Engineer: This site mixes exposed hydrophobic side chains with charged ones, so a binder has to cover the greasy patches without stranding the charges. The target is a putative Se/S carrier protein-like domain-containing protein from Chloroflexota, and the binder is a nanobody.

Target sequence: MAKTFSVLLFHTSSHAIRAEKLLEEKGTACKLIPVPRHLSSDCGVCVRVRRQDRDKAEKLLEGAGVEVVEVHDL

Starting nanobody, numbered sequentially along the chain: QVQLQESGGGVVGPGGSLRLACAFSGRTASIFEIAWFRQTPGEERDFVAAIRWSDGKTSYGDFVEGRFTITRDNAKNTVNLQMNFLKPEDTADYYCAAFAWEDPDHLSLYWGQGTQVTVSS

Backbone model:
């Protein structure tokens, strides 16, 4: 319950945009959101996924060459 | 929805300067961040600079190396990109984009039409 979502952080907004597009194309539900206030990032935008999709999302992005800087469960 | 229109592109020599403007309209209260990207043919869009709406915090792509400055002009509803010490490598189409609240839960992305910058020797 407390960990319903995960957020994926990126180096730049370009990475976040590409990640959201790729995940949607592969059928993984995701949304662009502002980086949560308790987290720090050079990029102010991140991708939120369901907690159950976290590992799948990371794997898809890695396979497509989109580097994820940090992953946090919310 | 948010509409964006870029202007200020043109041709300059190496070491020159240009000032790009991104005029924004529509549901402007929903804007979270406006950013500039650039693209050469056959390449993905590269991040150039961004300015966050809430606090004015700015960020820049590594290749900028202090040469560009992003600013917001609230009176004119524009975001400007001052580009100094231009190099041939800066030649690209420059796009502004807005990250704007779709609803209280997430952001959507809106793009302008682009403006061409050419730096020729």
């Amino acid at each position: 319950m407390a960990k319903t979502f995960s957020v994926l952080l990126f180096h730049t907004s370009s990475h976040a945009i590409r990640a959201e597009k790729l995940l949607e194309e592969k059928g993984t539900a995701c949304k662009l959101i502002p980086v949560p206030r308790h987290l720090s990032s050079d990029c102010g935008v991140c991708v939120r996924v369901r907690r159950q999709d976290r590992d799948k999302a990371e794997k898809l992005l890695e396979g497509a060459g989109v580097e994820v800087v940090e992953v946090h469960d919310l | 929805q948010v509409q964006l229109q870029e202007s200020g592109g043109g041709v300059v020599g190496p070491g020159g300067s240009l000032r790009l403007a991104c005029a924004f309209s529509g549901r402007t209260a929903s804007i979270f961040e406006i950013a500039w990207f650039r693209q050469t043919p056959g390449e993905e869009r590269d991040f150039v600079a961004a300015i966050r709406w809430s606090d004015g915090k700015t960020s820049y792509g590594d290749f900028v190396e202090g040469r560009f400055t992003i600013t917001r002009d609230n009176a004119k509803n524009t975001v400007n990109l001052q580009m100094n010490f231009l190099k041939p490598e800066d030649t690209a189409d420059y796009y502004c984009a807005a990250f704007a609240w779709e609803d209280p839960d997430h952001l959507s992305l809106y793009w302008g039409q682009g403006t061409q910058v050419t730096v020729s020797s």

Analyst: Every structure and binding outcome here is computed, not measured. The nanobody's framework meets the target's helix around Ser14, Ile17 and Arg18, while CDR1 and CDR3 reach the strand running from the target's Lys31 to Pro34.

Engineer: His106 in CDR3 rests against the target's Lys31. Is H106Y an improvement or a regression?

Analyst: A predicted improvement, so it carries forward. Tyr106 keeps that contact, and its larger ring may cover more of the lysine's hydrocarbon stem.

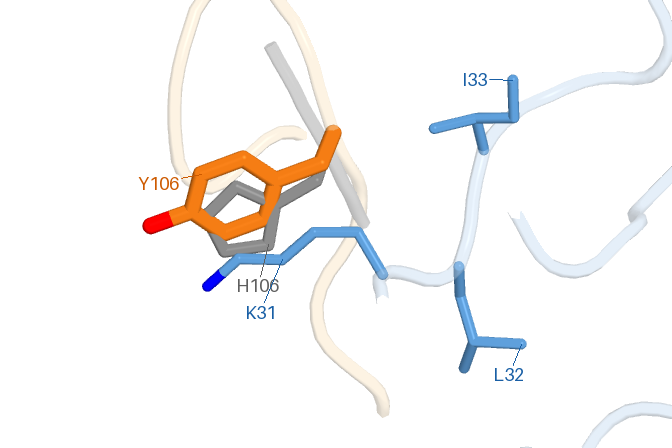
H106Y beside the target's Lys31, Leu32 and Ile33, with the old side chain gray, the new one orange and target residues blue. In every panel, a dashed line is a polar contact in that particular model; the text follows the consensus of the predictions, so the two can differ.

Engineer: Also in CDR3, Ala100 has no lasting target contact and Trp101 lies on the target's Pro34. Would A100V with W101L hurt binding?

Analyst: No, it should help, according to the prediction, and both swaps stay. Val100 makes no stable contact and Leu101 only grazes Pro34, so the contacts explain neither the gain nor which swap supplies it.

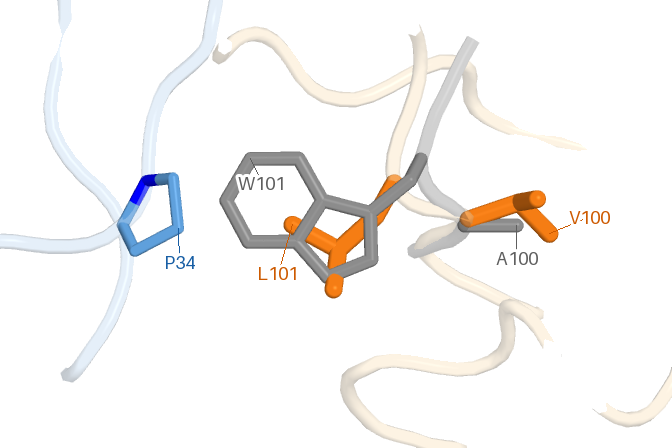
W101L and A100V, with the target's Pro34.

Engineer: Phe32 in CDR1 covers the target's Pro34, while Ala29 in CDR1 and Asp55 in CDR2 have no steady partner. Characterise the effect of A29S, F32Y and D55S together.

Analyst: Favourable: predicted binding improves, and this becomes the best design so far. Tyr32 keeps Pro34, reaches the target's Gly44 and hydrogen-bonds to its backbone, while neither serine engages. That bond is a plausible cause, though no swap is isolated.

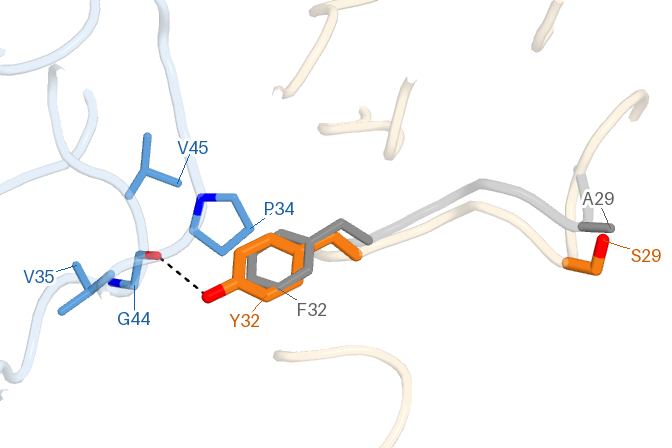
F32Y and A29S, with the target's Pro34, Gly44 and Val45.

Engineer: Arg52 in CDR2 brushes the target's Gly44, and Tyr106 meets its Lys31. Leu107 in CDR3 pairs backbones with the target's Leu32 and nestles among Leu32, Ile33, Pro34 and Val45. Is R52A, Y106L and L107R an improvement?

Analyst: No, it's a large predicted step backward, with no reliable placement on the target. Putting a charge in that hydrophobic patch is probably costly, but the other swaps may contribute.

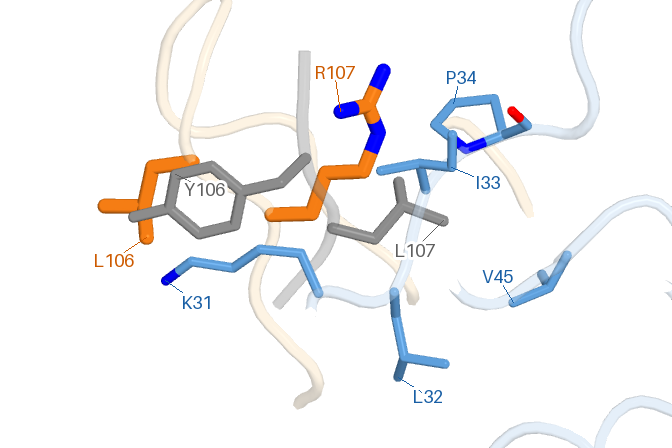
L107R and Y106L overlaid on the earlier pose, with the target's Lys31 to Pro34 and Val45.

Engineer: Tyr32 touches the target's Pro34 and Gly44, and Ser59 in CDR2 skims its Asp42. Do Y32D and S59V make an improvement or a regression?

Analyst: A large predicted regression, leaving the binding arrangement uncertain. Aspartate probably cannot replace a ring lying on proline, though the valine's share is unknown.

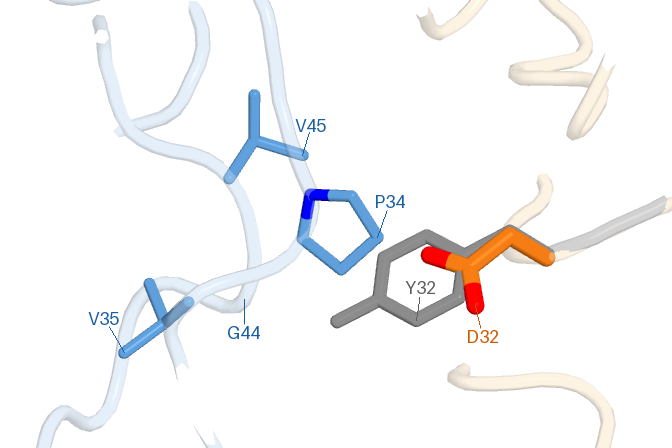
Y32D overlaid on the earlier pose, with the target's Pro34 and Gly44.

Engineer: Glu33 in CDR1 grazes the target's Gly44 and Val45, Ser59 grazes its Asp42, and Leu107 fills the patch by its Leu32. Would E33G, S59L and L107F hurt?

Analyst: Yes, they're predicted to hurt badly, and no dependable complex emerges. Glycine could loosen CDR1, or phenylalanine could crowd the patch.

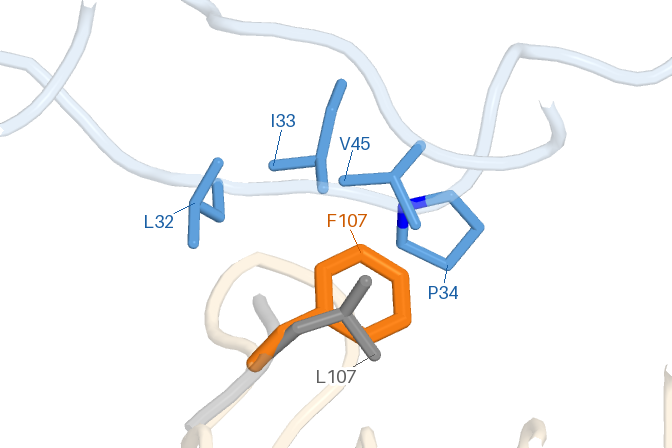
L107F overlaid on the earlier pose, with the target's Leu32, Ile33, Pro34 and Val45.

Engineer: Tyr106 lies along the target's Lys31. What is the effect of Y106T?

Analyst: Unfavourable: predicted binding suffers. Thr106 still touches Lys31, but a short, branched side chain presumably covers it less well.

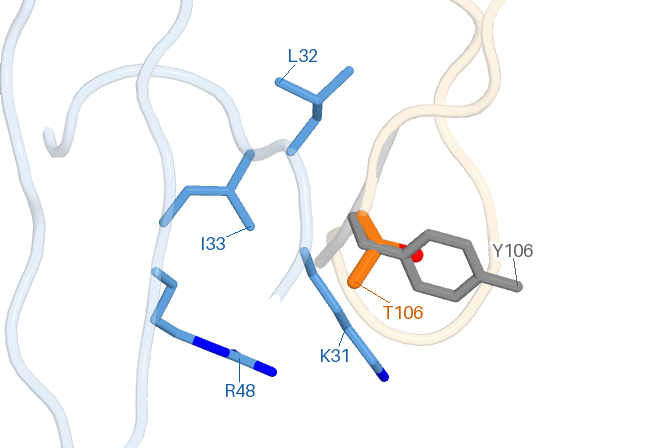
Y106T, with the target's Lys31 and Arg48.

Engineer: Lys57 in CDR2 just reaches the target's Ser41. Is K57R an improvement?

Analyst: No, it's predicted to be on par, so lysine stays. Arg57 holds no steady contact, suggesting that this peripheral touch matters little.

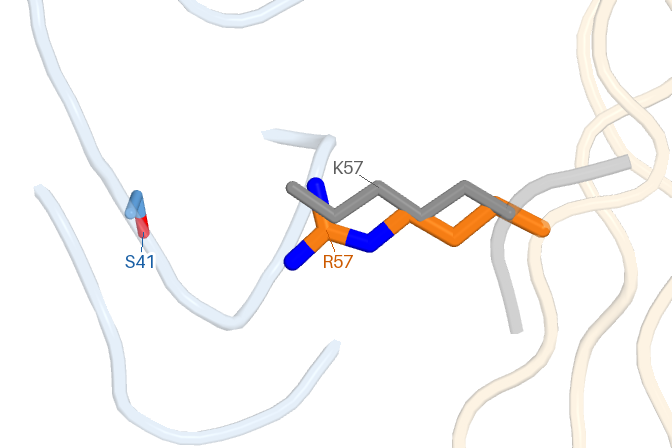
K57R, with the target's Ser41.

Engineer: Back at Tyr106, against the target's Lys31, is Y106L alone an improvement or a regression?

Analyst: A large predicted regression. Leu106 still meets Lys31, but the binder's Asp105 loses its salt bridge to the target's Arg48. Tyrosine may help position this stretch of CDR3, so hydrophobicity alone seems insufficient.

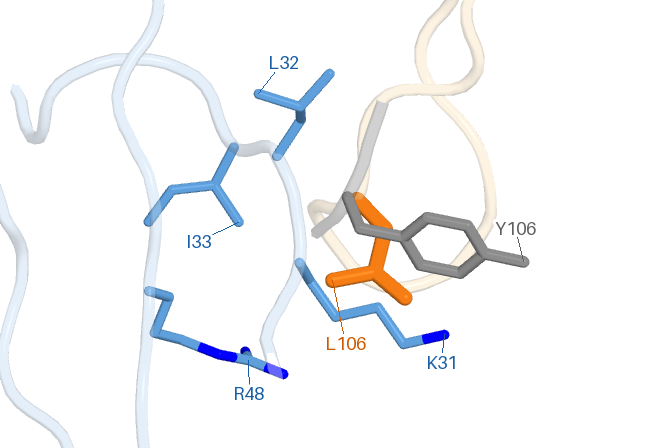
Y106L, with the target's Lys31 and Arg48.

Engineer: Lys57 skims the target's Ser41 and Tyr106 leans on its Lys31. Would K57R and Y106T together hurt?

Analyst: Yes, severely, in the prediction. Arg57 brushes Ser41, and Thr106 has only glancing contact with the target's Lys31 and Leu32. The earlier single swaps implicate threonine, but don't explain why the pair fares worse.

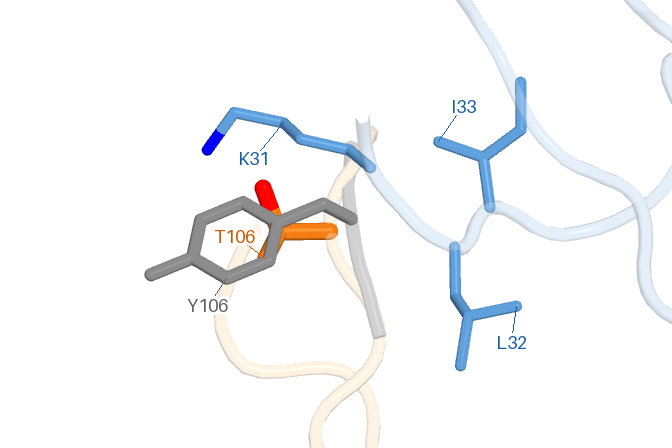
Y106T, with the target's Lys31, Leu32 and Ile33.

Engineer: Asp105 bridges to the target's Arg48, Tyr106 meets its Lys31, and Leu107 sits by its Leu32. Characterise D105G, Y106N and L107Y together.

Analyst: Strongly unfavourable: predicted binding suffers, and the nanobody has no trustworthy position. Glycine cannot form the salt bridge, and both neighbouring contact residues change too, so the damage may be shared.

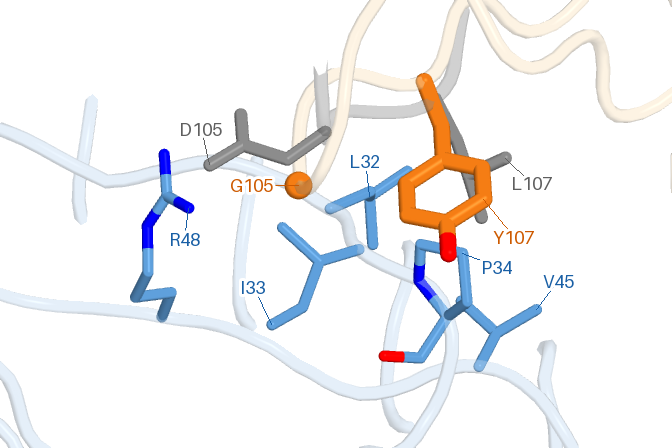
L107Y and D105G overlaid on the earlier pose, with the target's Leu32, Pro34 and Arg48.

Engineer: Arg52 lightly touches the target's Gly44, and Tyr106 covers its Lys31. Is R52N with Y106F an improvement?

Analyst: No, it's predicted to be far worse. Phe106 keeps Lys31, and Asn52 has no steady partner. In the framework, Phe37 leaves the target's Ser13, while Arg45 and Phe47 lose their backbone hydrogen bonds to its Ser14. Either the missing hydroxyl or the missing arginine might unsettle the fit.

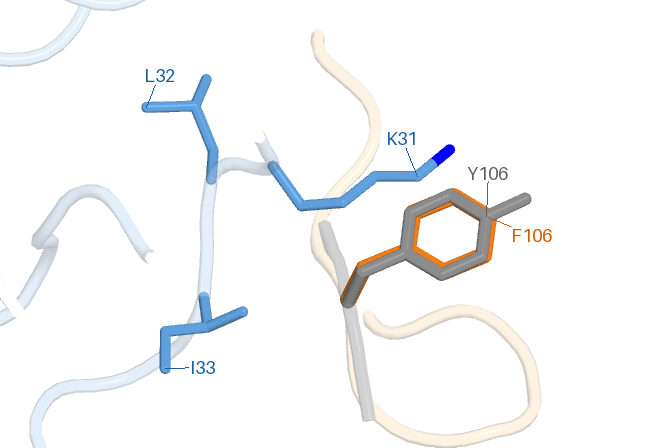
Y106F, with the target's Lys31, Leu32 and Ile33.

Engineer: Tyr32 and Leu101 contact the target's Pro34, and Phe99 in CDR3 sits against its Ser13, Ile17 and Val45. Do Y32R, F99R and L101E make an improvement or a regression?

Analyst: A steep predicted regression, without a credible docked structure. Each swap brings charge to a largely nonpolar surface, where shedding water is probably expensive.

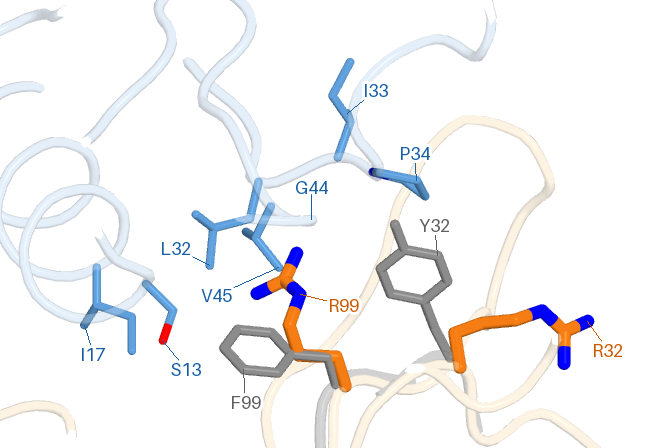
F99R and Y32R overlaid on the earlier pose, with the target's Ile17, Pro34 and Val45.

Engineer: Phe99 spans the target's Ser13, Ile17 and Val45. Would F99I hurt?

Analyst: Yes, it's predicted to hurt greatly, and the placement becomes unreliable. Isoleucine is still hydrophobic, so the ring's flat shape and reach probably matter.

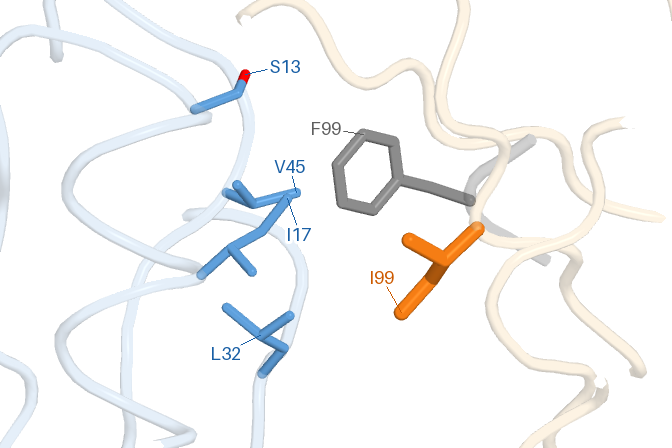
F99I, with the target's Ser13, Ile17 and Val45.

Engineer: Arg52 grazes the target's Gly44, while Phe99 and Leu109 in CDR3 both press on its Ile17. What is the effect of R52T, F99K and L109Y?

Analyst: Very unfavourable in the prediction, with no convincing arrangement. Losing Phe99 could suffice, given the isoleucine result, so this says little about the other swaps.

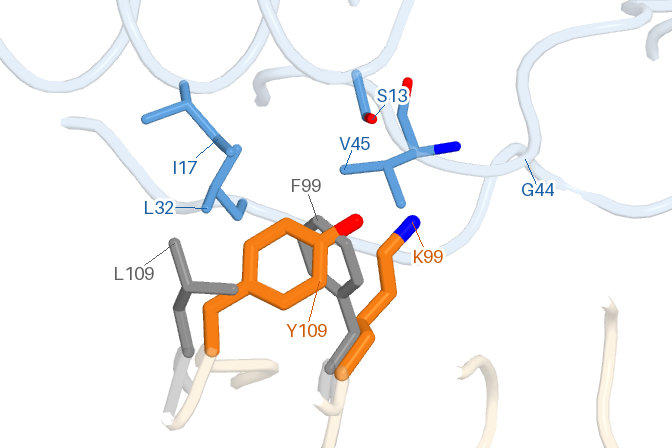
F99K and L109Y overlaid on the earlier pose, with the target's Ser13, Ile17 and Val45.

Engineer: Starting again from Phe99, on the target's Ser13, Ile17 and Val45, is F99W an improvement?

Analyst: No, it's a large predicted step backward. The nanobody binds in a different orientation, with Trp99 on the target's Ile33, Pro34 and Val45. The bigger ring apparently doesn't fit where phenylalanine does.

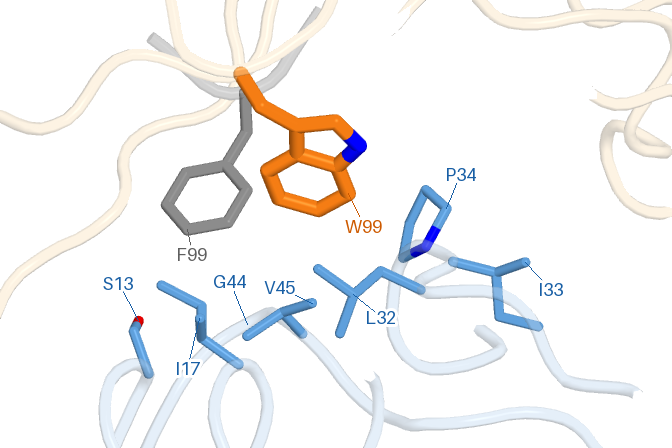
F99W, with the target's Ile17, Ile33, Pro34 and Val45.

Engineer: Tyr32 covers the target's Pro34 and bonds to its Gly44, and Ser59 skims its Asp42. Do Y32N and S59T make an improvement or a regression?

Analyst: A large predicted regression. Asn32 keeps the Gly44 bond but loses Pro34, and Thr59 settles against Asp42. The nanobody shifts, losing the framework's contact with the target's Ser13 and its hydrogen bonds to Ser14. The Gly44 bond may be inadequate without the ring, although threonine could also drive the shift.

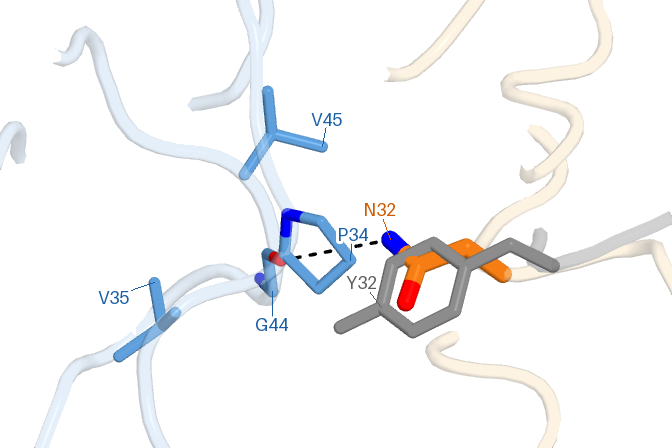
Y32N, with the target's Pro34 and Gly44.

Engineer: Leu107 pairs backbones with the target's Leu32 and also touches its Ile33, Pro34 and Val45. Would L107F alone hurt?

Analyst: Yes, it's predicted to hurt a lot. Phe107 keeps all those contacts, but the binder's Tyr32 comes off Pro34. The extra bulk probably displaces that neighbour.

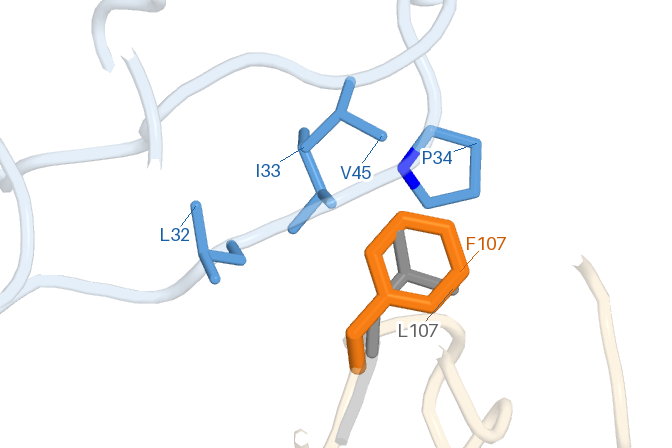
L107F, with the target's Leu32, Ile33, Pro34 and Val45.

Engineer: Tyr32 meets the target's Pro34 and Gly44, Trp53 in CDR2 has no lasting contact, and Tyr106 meets the target's Lys31. Characterise Y32F, W53M and Y106T together.

Analyst: Strongly unfavourable: predicted binding suffers. Phe32 touches the target's Pro34, Gly44 and Val45 but lacks the hydrogen bond. Met53 stays unengaged, and Thr106 touches and hydrogen-bonds to Lys31. Threonine already hurts alone, and losing the Gly44 bond may add to that.

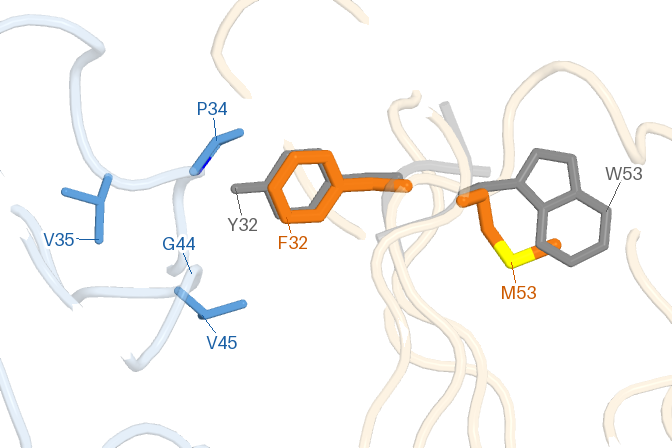
Y32F and W53M, with the target's Pro34, Gly44 and Val45.

Engineer: Which design is best overall?

Analyst: The one carrying A29S, F32Y, D55S, A100V, W101L and H106Y. Its predicted binding is far better than the start's, with moderate confidence in the interface.

Final sequence: QVQLQESGGGVVGPGGSLRLACAFSGRTSSIYEIAWFRQTPGEERDFVAAIRWSSGKTSYGDFVEGRFTITRDNAKNTVNLQMNFLKPEDTADYYCAAFVLEDPDYLSLYWGQGTQVTVSS

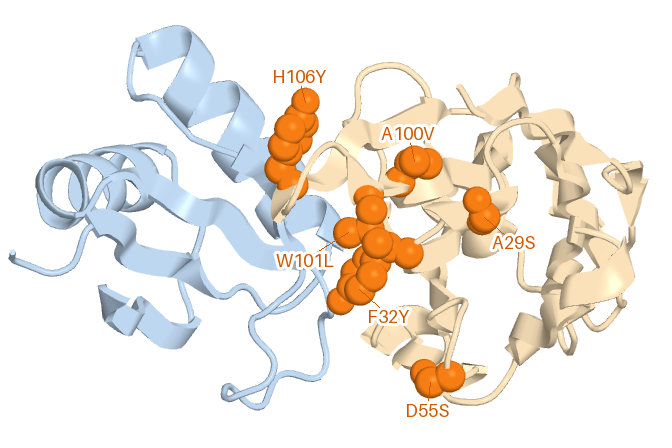
The whole final complex, with the target pale blue, the binder pale orange and side chains that differ from the start as orange spheres.

Engineer: What does this target want from a binder?

Analyst: The predictions favor closely fitted nonpolar side chains: Phe99 against the target's Ile17 and Val45, and Leu107 in the patch beside its Leu32, with their backbones paired. They favor Tyr106 along the target's Lys31 and, with less direct evidence, Tyr32 covering its Pro34 and bonding to Gly44.

The best design also keeps Phe37, Leu109 and Trp111 on the target's Ile17, backbone bonds from Arg45 and Phe47 to its Ser14, and salt bridges from Glu44 to its Arg18 and Asp105 to its Arg48. None of these binder residues is swapped alone, so their individual worth is unknown.

The predictions argue against a smaller or larger residue at binder position 99, a bulky ring at 107, and leucine or threonine at 106. Designs with charge at 32, 99 or 107 also fare poorly, though always alongside other swaps. Shape appears to matter here as much as hydrophobicity.